Designing a minibinder for UPF0201 protein C4K47_06680

The target is UPF0201 protein C4K47_06680 from a Thorarchaeota archaeon, possibly just one domain of it.

Target sequence: MQGVARGKVYPTEDQERVEQAIKTVLSGGECTVVDHEAYAELEIAFNEAKSLEWLRQRIQDLRIIDAARTRLQSNWDGVRTRLCIDKQAAFLGRVRIIDDSEESPSLGYIEIMLQFDGLREFNRFVTWMTPRTENGRIVTDRR

Starting binder: MESNFEKIEEKYASEDEDIKQVIRQVKFYAYNKKNKTPSLFKPEGGKYLERLYRALANKGSYEEVKKIVKEMRKALREERKKKKK

All structures and outcomes here are computed predictions, not laboratory measurements.

1. What does Arg24Ser + Ser39Leu + Leu40Tyr + Arg73Lys do to the parent sequence, the best binder so far? Binder Arg24 touches target Ser106, Arg73 touches target Ala38, and Ser39's backbone hydrogen-bonds to target Arg17. Leu40, in a binder loop, fills a pocket lined by target Glu13, Arg17, Val18, Lys87, Gln88, Phe91 and Leu107. Predicted binding is reduced. Tyr40 adds hydrogen bonds but no longer nestles against target Val18 or Leu107, and Lys73 has no lasting partner. The flat ring may suit the pocket less well than branched leucine.

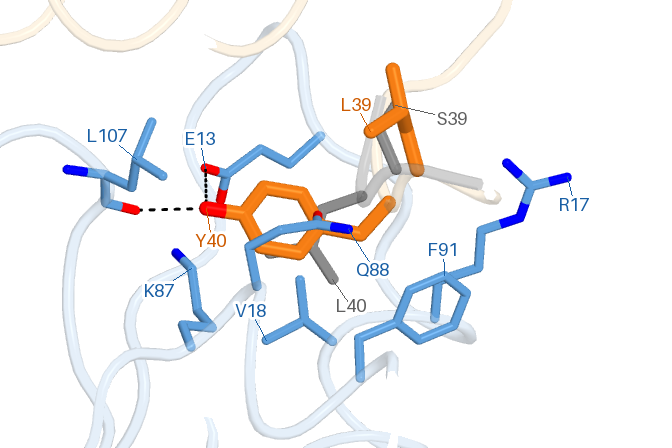
Leu40Tyr and Ser39Leu near target Arg17, Phe91 and Leu107, with old side chains gray, new ones orange and target residues blue. These views use one predicted model apiece and draw its polar contacts as dashes; some don't hold up in repeat predictions, and the text doesn't count them.

2. How does Phe28Lys + Leu40Phe + Leu76Asn + Arg80Met fare? Besides Leu40's pocket, this involves Phe28 in binder helix 2, lying against target Gln88, Ser106 and Leu107. In helix 4, Leu76 touches target Pro11 and Arg80 forms a salt bridge with target Asp35. The modelled interaction gets far weaker, and no reliable binding arrangement emerges. Making two hydrophobic contact residues polar is a plausible cause.

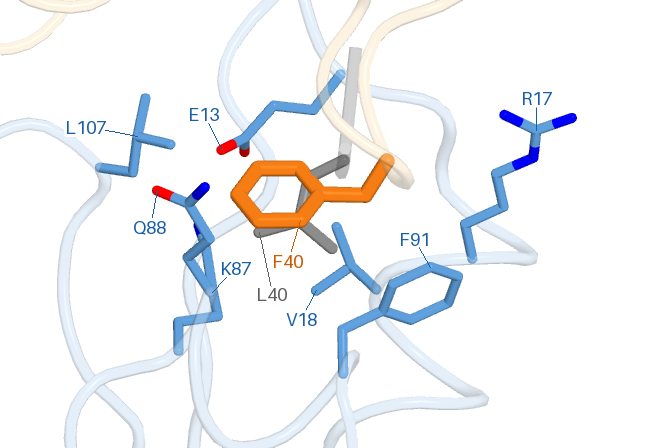
Leu40Phe among target Val18, Gln88, Phe91 and Leu107.

3. What follows from Gly45Tyr + Arg80His? Gly45, in binder helix 3, grazes target Thr12, while Arg80 pairs with target Asp35. The predicted effect is strongly negative. Tyr45 only brushes target Pro11, His80 finds no stable partner, and binder Arg77 leaves target Glu37. A large ring in place of glycine may disturb the fit, though its share cannot be separated from that of histidine.

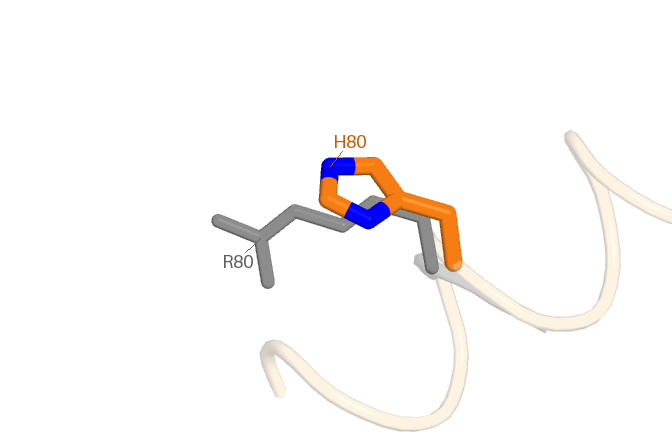
Arg80His, with the old binder laid onto the new pose and no target residue near enough to draw.

4. Where does Glu17Asp + Ser39Gln + Leu40Gly + Arg77Ser land? Binder Glu17 has no regular partner, Ser39 bonds to target Arg17, Leu40 occupies the pocket and Arg77 touches target Glu37. It comes out far behind in the prediction. Gly40 retains only a backbone hydrogen bond to target Asp14, Ser77 loses contact, and binder Thr37 leaves target Leu92. Emptying the pocket probably costs most, since glycine has no side chain to bury.

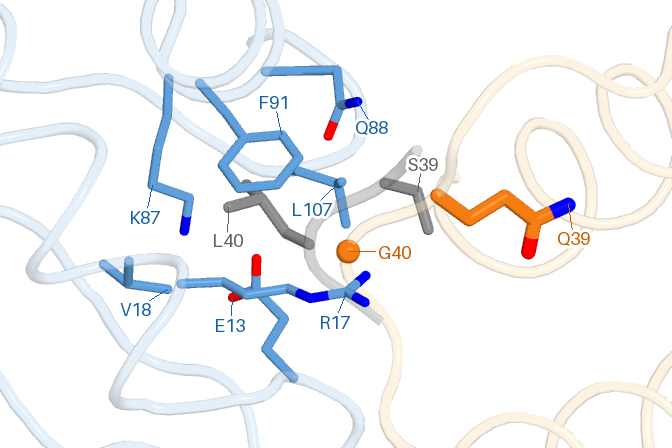
Leu40Gly and Ser39Gln beside target Arg17, Val18 and Phe91.

5. What is the effect of Ser39Glu + Leu40Tyr + Met72Trp + Arg80Trp? Ser39 and Leu40 sit at the pocket, Met72 covers target Pro11 and Thr12, and Arg80 bridges to target Asp35. The modelled interaction gets weaker. Glu39 reaches target Phe91 and Leu92, Trp72 keeps methionine's partners, and Trp80 lies on target Gln15 and Ala40. However, Tyr40 again misses target Val18, and the binder loop loses backbone hydrogen bonds to target Gln88 and Arg17. The added surface apparently cannot offset a poorly seated loop.

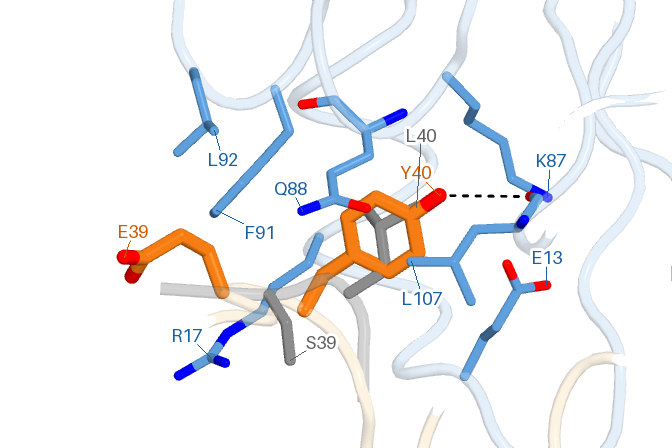
Leu40Tyr and Ser39Glu near target Arg17, Gln88, Phe91 and Leu92.

6. How does the binder respond to Asp18His + Phe41Ser? Asp18, in helix 2, touches target Ala38. Phe41, in the loop, rests on target Thr12 and Leu107, and its backbone bonds to target Arg17. Predicted binding is sharply reduced, with no dependable model of the complex. Serine cannot replace the ring's nonpolar surface, which may also brace neighboring Leu40, although His18 could contribute.

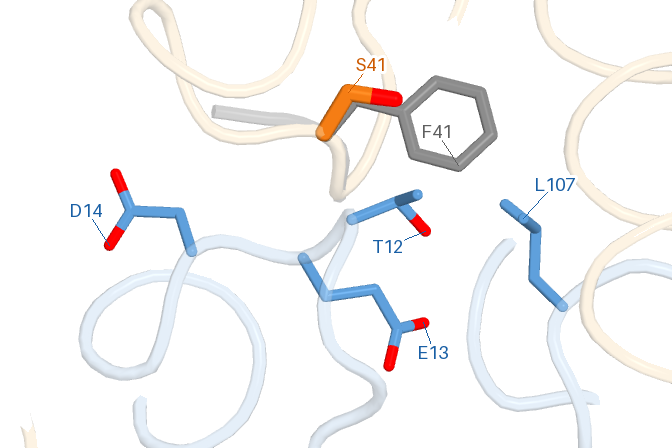
Phe41Ser beside target Thr12, Glu13 and Leu107.

7. What happens with Lys42Ser + Arg73Val? Binder Lys42 runs along target Thr12, Glu13 and Asp14, hydrogen-bonding to the backbones of target Pro11 and Thr12. Arg73 touches target Ala38. Predicted binding is essentially unchanged, so the parent sequence stays. Ser42 keeps the backbone-to-backbone bond with target Thr12 and still touches Asp14, while Val73 makes no lasting contact. Both long, charged side chains seem dispensable, perhaps because position 42 works mainly through its backbone.

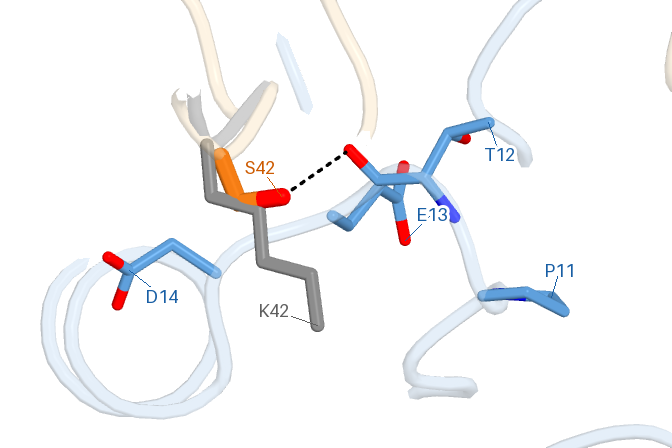
Lys42Ser alongside target Pro11, Thr12, Glu13 and Asp14.

8. What comes of Leu40Val + Phe41Gly + Lys42Leu + Arg73Lys? The three loop residues span the pocket and target Thr12 to Asp14, and Arg73 meets target Ala38. The modelled interaction gets much weaker. The loop's backbone bonds survive, but shorter Val40 stops packing against target Lys87, Gln88 and Leu107, and Gly41 gives up target Thr12 and Leu107. Leu42 keeps most of lysine's contacts, and Lys73 only skims the target. Backbone bonds alone seem insufficient without hydrophobic bulk at 40 and 41.

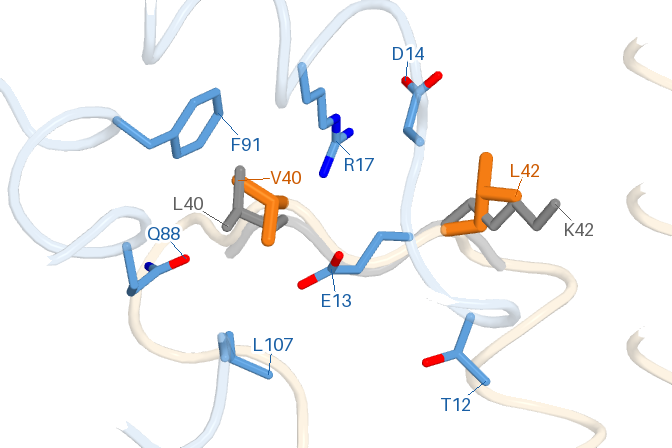
Leu40Val and Lys42Leu near target Thr12, Asp14, Arg17 and Phe91.

9. How does Glu17Ala + Gln25Tyr + Ser39Ala + Leu49Lys compare? Binder Gln25, in helix 2, hydrogen-bonds to target Thr12 and touches Leu107. Leu49, in helix 3, also meets target Thr12, Ser39 bonds to target Arg17, and Glu17 is unpartnered. The predicted effect is heavily negative, leaving no trustworthy placement for the binder. Tyrosine may crowd the space around target Thr12, and lysine may bring a charge where a nonpolar group fits better.

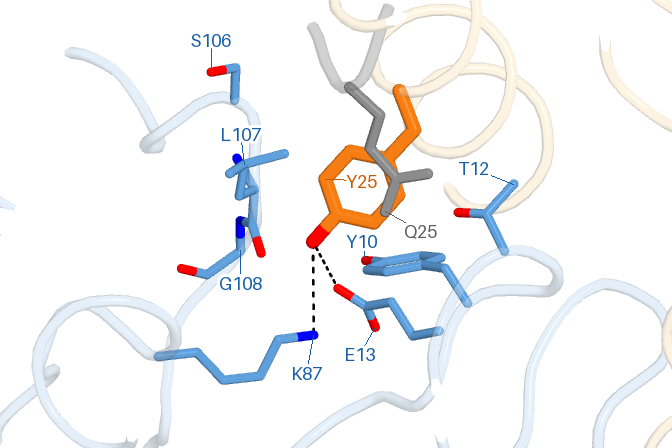
Gln25Tyr near target Tyr10, Thr12, Ser106 and Leu107.

10. What does Asp18Gly + Arg24Met + Phe28Tyr + Leu40Glu bring? Binder Asp18 touches target Ala38, Arg24 and Phe28 share target Ser106, and Leu40 holds the pocket. This variant comes out behind in the prediction. Met24 stays on target Ser106, but Tyr28 leaves it, and Gly18 loses its contact. Glu40 abandons most of the pocket and sits near target Glu13, another negative charge. Repulsion and lost hydrophobic burial are likely contributors.

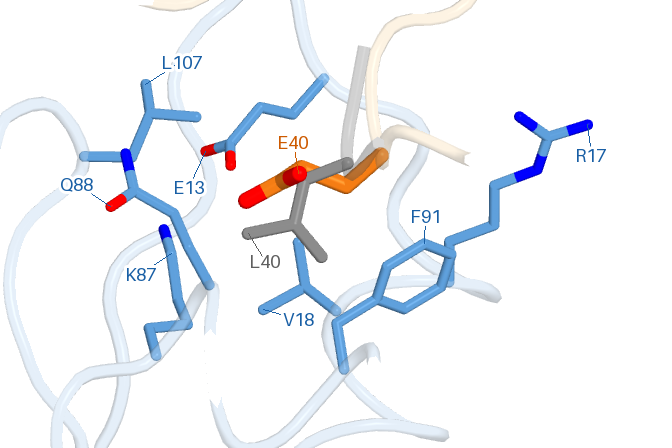
Leu40Glu among target Glu13, Arg17, Phe91 and Leu107.

11. What results from Leu40Phe + Leu49Phe + Leu76Phe + Lys83Arg? The leucines touch the target's pocket, Thr12 and Pro11 respectively, while Lys83 in binder helix 4 has no settled partner. Predicted binding is reduced. Phe76 spreads onto target Ala38, Tyr39 and Ala40, and Arg83 gains a salt bridge to target Glu16. Yet Phe40 loses target Leu107, Phe49 loses target Thr12, and binder Pro38 and Phe40 both lose backbone bonds to target Gln88. Gains at the edge probably do not repay a poorer central fit.

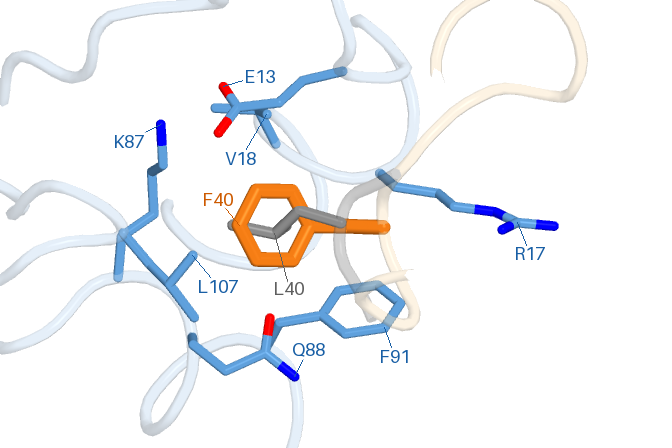
Leu40Phe surrounded by target Arg17, Gln88, Phe91 and Leu107.

12. How does Arg24Asn + Leu40Phe + Gly45Ala + Arg80Lys perform? The original residues meet the target at Ser106, the pocket, Thr12 (faintly) and Asp35, in that order. The modelled interaction gets weaker. Asn24 keeps its contact, Ala45 settles on target Thr12, and Lys80 retains the salt bridge while bonding to target Gln15. Phe40 reaches all of leucine's neighbors but again lacks the backbone bond to target Gln88, and binder Phe28 leaves target Ser106. The ring may displace the loop, though these small losses explain the result only partly.

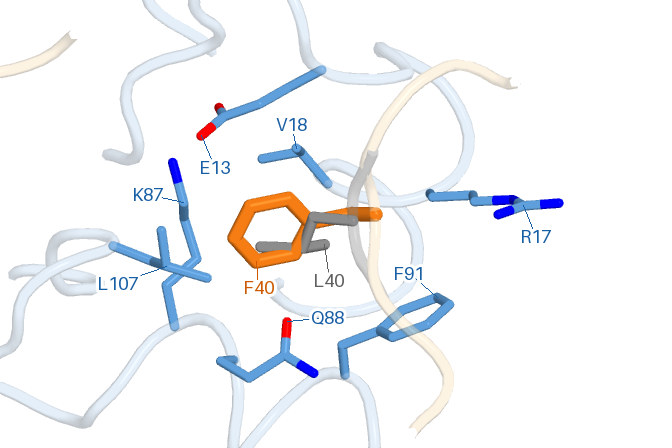
Leu40Phe with target Glu13, Val18, Gln88 and Phe91.

13. What do the helix 4 mutations Arg73Val + Arg80Gln do? Arg73 touches target Ala38, and Arg80 is paired with target Asp35. Predicted binding is improved, and this becomes the parent sequence. Val73 only grazes target Pro11 and Ala38, while Gln80 hydrogen-bonds to the backbone of target Val9. Binder Arg77 takes over the salt bridge to target Asp35, bonds to the backbone of target His36 and leans on target Tyr39. Removing two nearby arginines may free it to settle there. Val73 also appeared in the neutral trial 7, which hints at a role for Gln80 without isolating it.

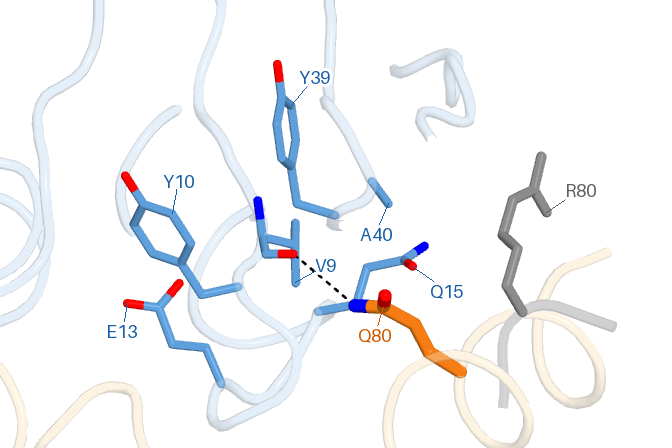
Arg80Gln near target Val9, Tyr10, Glu13 and Gln15, with the old binder laid onto the new pose.

14. What does Phe28Tyr + Pro38Gln + Leu40Glu + Leu49Ala do to this new parent sequence? Binder Pro38 rests on target Leu92 and bonds through its backbone to target Gln88. Phe28 covers target Leu107, Leu40 fills the pocket and Leu49 touches target Thr12. The variant falls far behind in the prediction, and no convincing complex forms. All four mutations add polarity or remove nonpolar surface, and losing proline may also loosen the loop.

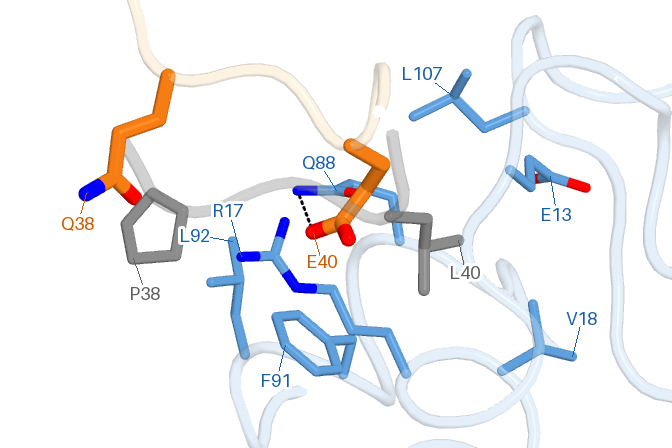
Leu40Glu and Pro38Gln near target Glu13, Gln88, Phe91 and Leu92.

15. What is the outcome of Gln21Asp + Leu76Met? Gln21, in binder helix 2, lies on target Tyr10 and hydrogen-bonds to the backbone of target Ser106. Leu76 touches target Pro11 and Thr12. The predicted effect is negative. Asp21 keeps target Tyr10 but loses the hydrogen bond, probably because it is shorter and lacks glutamine's amide donor. Met76 retains only target Pro11, and binder Arg77 slips off target Tyr39, so either mutation could be responsible.

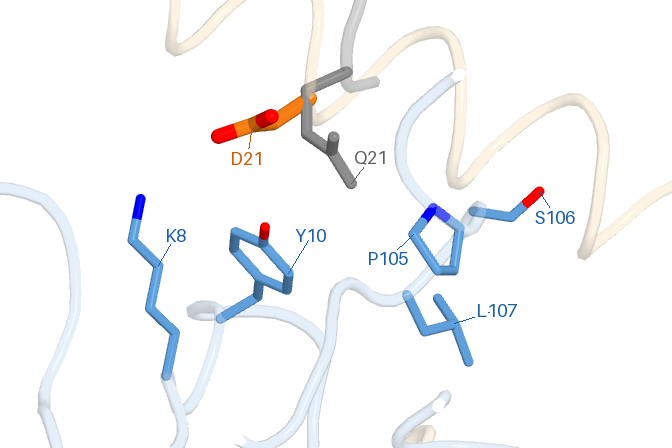
Gln21Asp near target Tyr10, Ser106 and Leu107.

16. What happens under Gln21Met + Phe28Asn + Gly45Tyr + Arg77Val? Binder Gln21 and Phe28 both engage target Ser106, and Gly45 skims target Thr12. Arg77 pairs with target Asp35 and bonds to the backbones of target His36, Glu37 and Tyr39. Predicted binding is greatly reduced, and the binder's position becomes uncertain. Valine cannot reproduce arginine's polar network, but the other three mutations are also plausible causes.

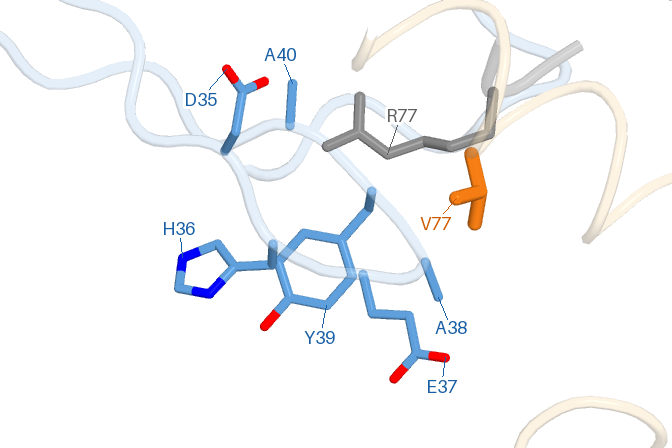
Arg77Val by target Asp35, His36, Glu37 and Tyr39, with the variant laid onto the earlier design's pose.

17. How does Arg24Tyr + Pro38Ala turn out? In the current parent sequence, Arg24 touches target Ser106 and forms a salt bridge with target Glu103, while Pro38 rests on target Leu92. The modelled interaction gets weaker. Tyr24 lies on target Pro105 and Ser106 without the salt bridge, and Ala38 keeps its backbone bond but loses target Leu92. Binder Gln21, Phe28 and Leu40 also shed contacts with target Ser106 or Leu107. The missing charge and the missing proline ring may both matter.

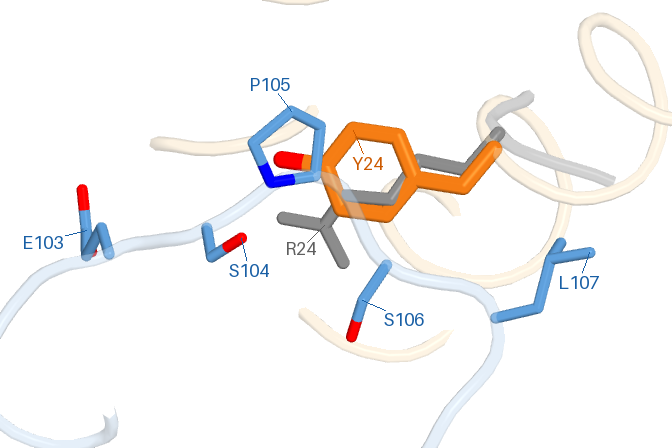
Arg24Tyr beside target Glu103, Pro105 and Ser106.

18. What does Arg24Lys + Lys42Ser + Lys47Ala + Lys84Arg change? Binder Arg24 pairs with target Glu103, Lys42 lines target Thr12 to Asp14, and Lys47 in helix 3 has no consistent partner. Lys84, in the binder's tail, touches target Val33 and pairs with Asp35. The variant comes out ahead in the prediction and becomes the parent sequence. Lys24 keeps its salt bridge and adds a bond to the backbone of target Ser104, while Arg84 keeps its partners and hydrogen-bonds to target Gln15. Ser42 preserves the backbone bond to target Thr12, Ala47 stays uninvolved, and binder Gln80 gains bonds to the backbones of target Tyr10 and Pro11. Adding hydrogen bonds while retaining both salt bridges probably helps, though no single mutation can be credited.

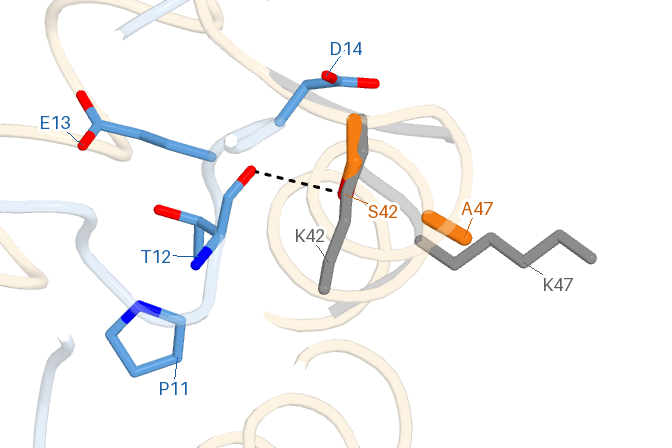
Lys42Ser and Lys47Ala, shown with target Pro11, Thr12, Glu13 and Asp14.

The best design overall carries Arg24Lys + Lys42Ser + Lys47Ala + Arg73Val + Arg80Gln + Lys84Arg, from trials 13 and 18. Its predicted binding is much improved over the start, and its interface is modelled with confidence.

Final binder: MESNFEKIEEKYASEDEDIKQVIKQVKFYAYNKKNKTPSLFSPEGGAYLERLYRALANKGSYEEVKKIVKEMVKALREEQKKKRK

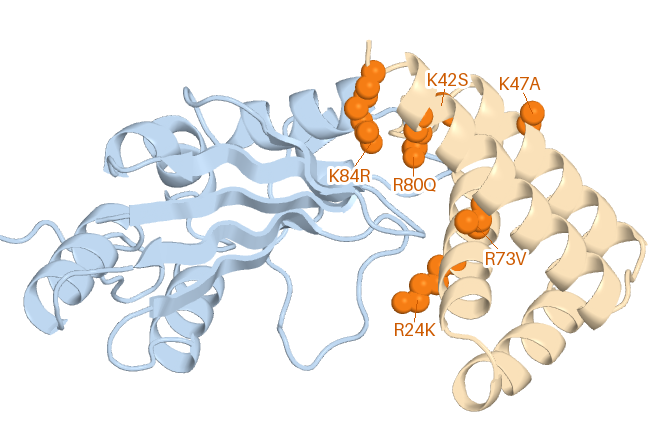
The whole final complex, with the target pale blue, the binder pale orange and side chains that differ from the start as orange spheres.

For this target, the predictions favor a binder loop with Leu40 in the pocket by target Val18, Phe91 and Leu107. Every variant with a smaller, aromatic or acidic residue there does worse, though always alongside other mutations. Binder Pro38, Phe41, Phe28, Leu49 and Leu76 supply nonpolar contacts with target Leu92, Leu107, Thr12 and Pro11, and the loop's backbone bonds to target Thr12, Asp14, Arg17 and Gln88.

Around this center, the models favor binder glutamines at 21, 25 and 80 for hydrogen bonds, a positive charge at 24 facing target Glu103, and arginines at 77 and 84 around target Asp35. Small residues suffice at binder positions 42, 47 and 73. The predictions argue against bulk at binder Gly45, against shrinking the hydrophobic anchors or making them polar, and against gaining peripheral contacts at the expense of the loop's fit.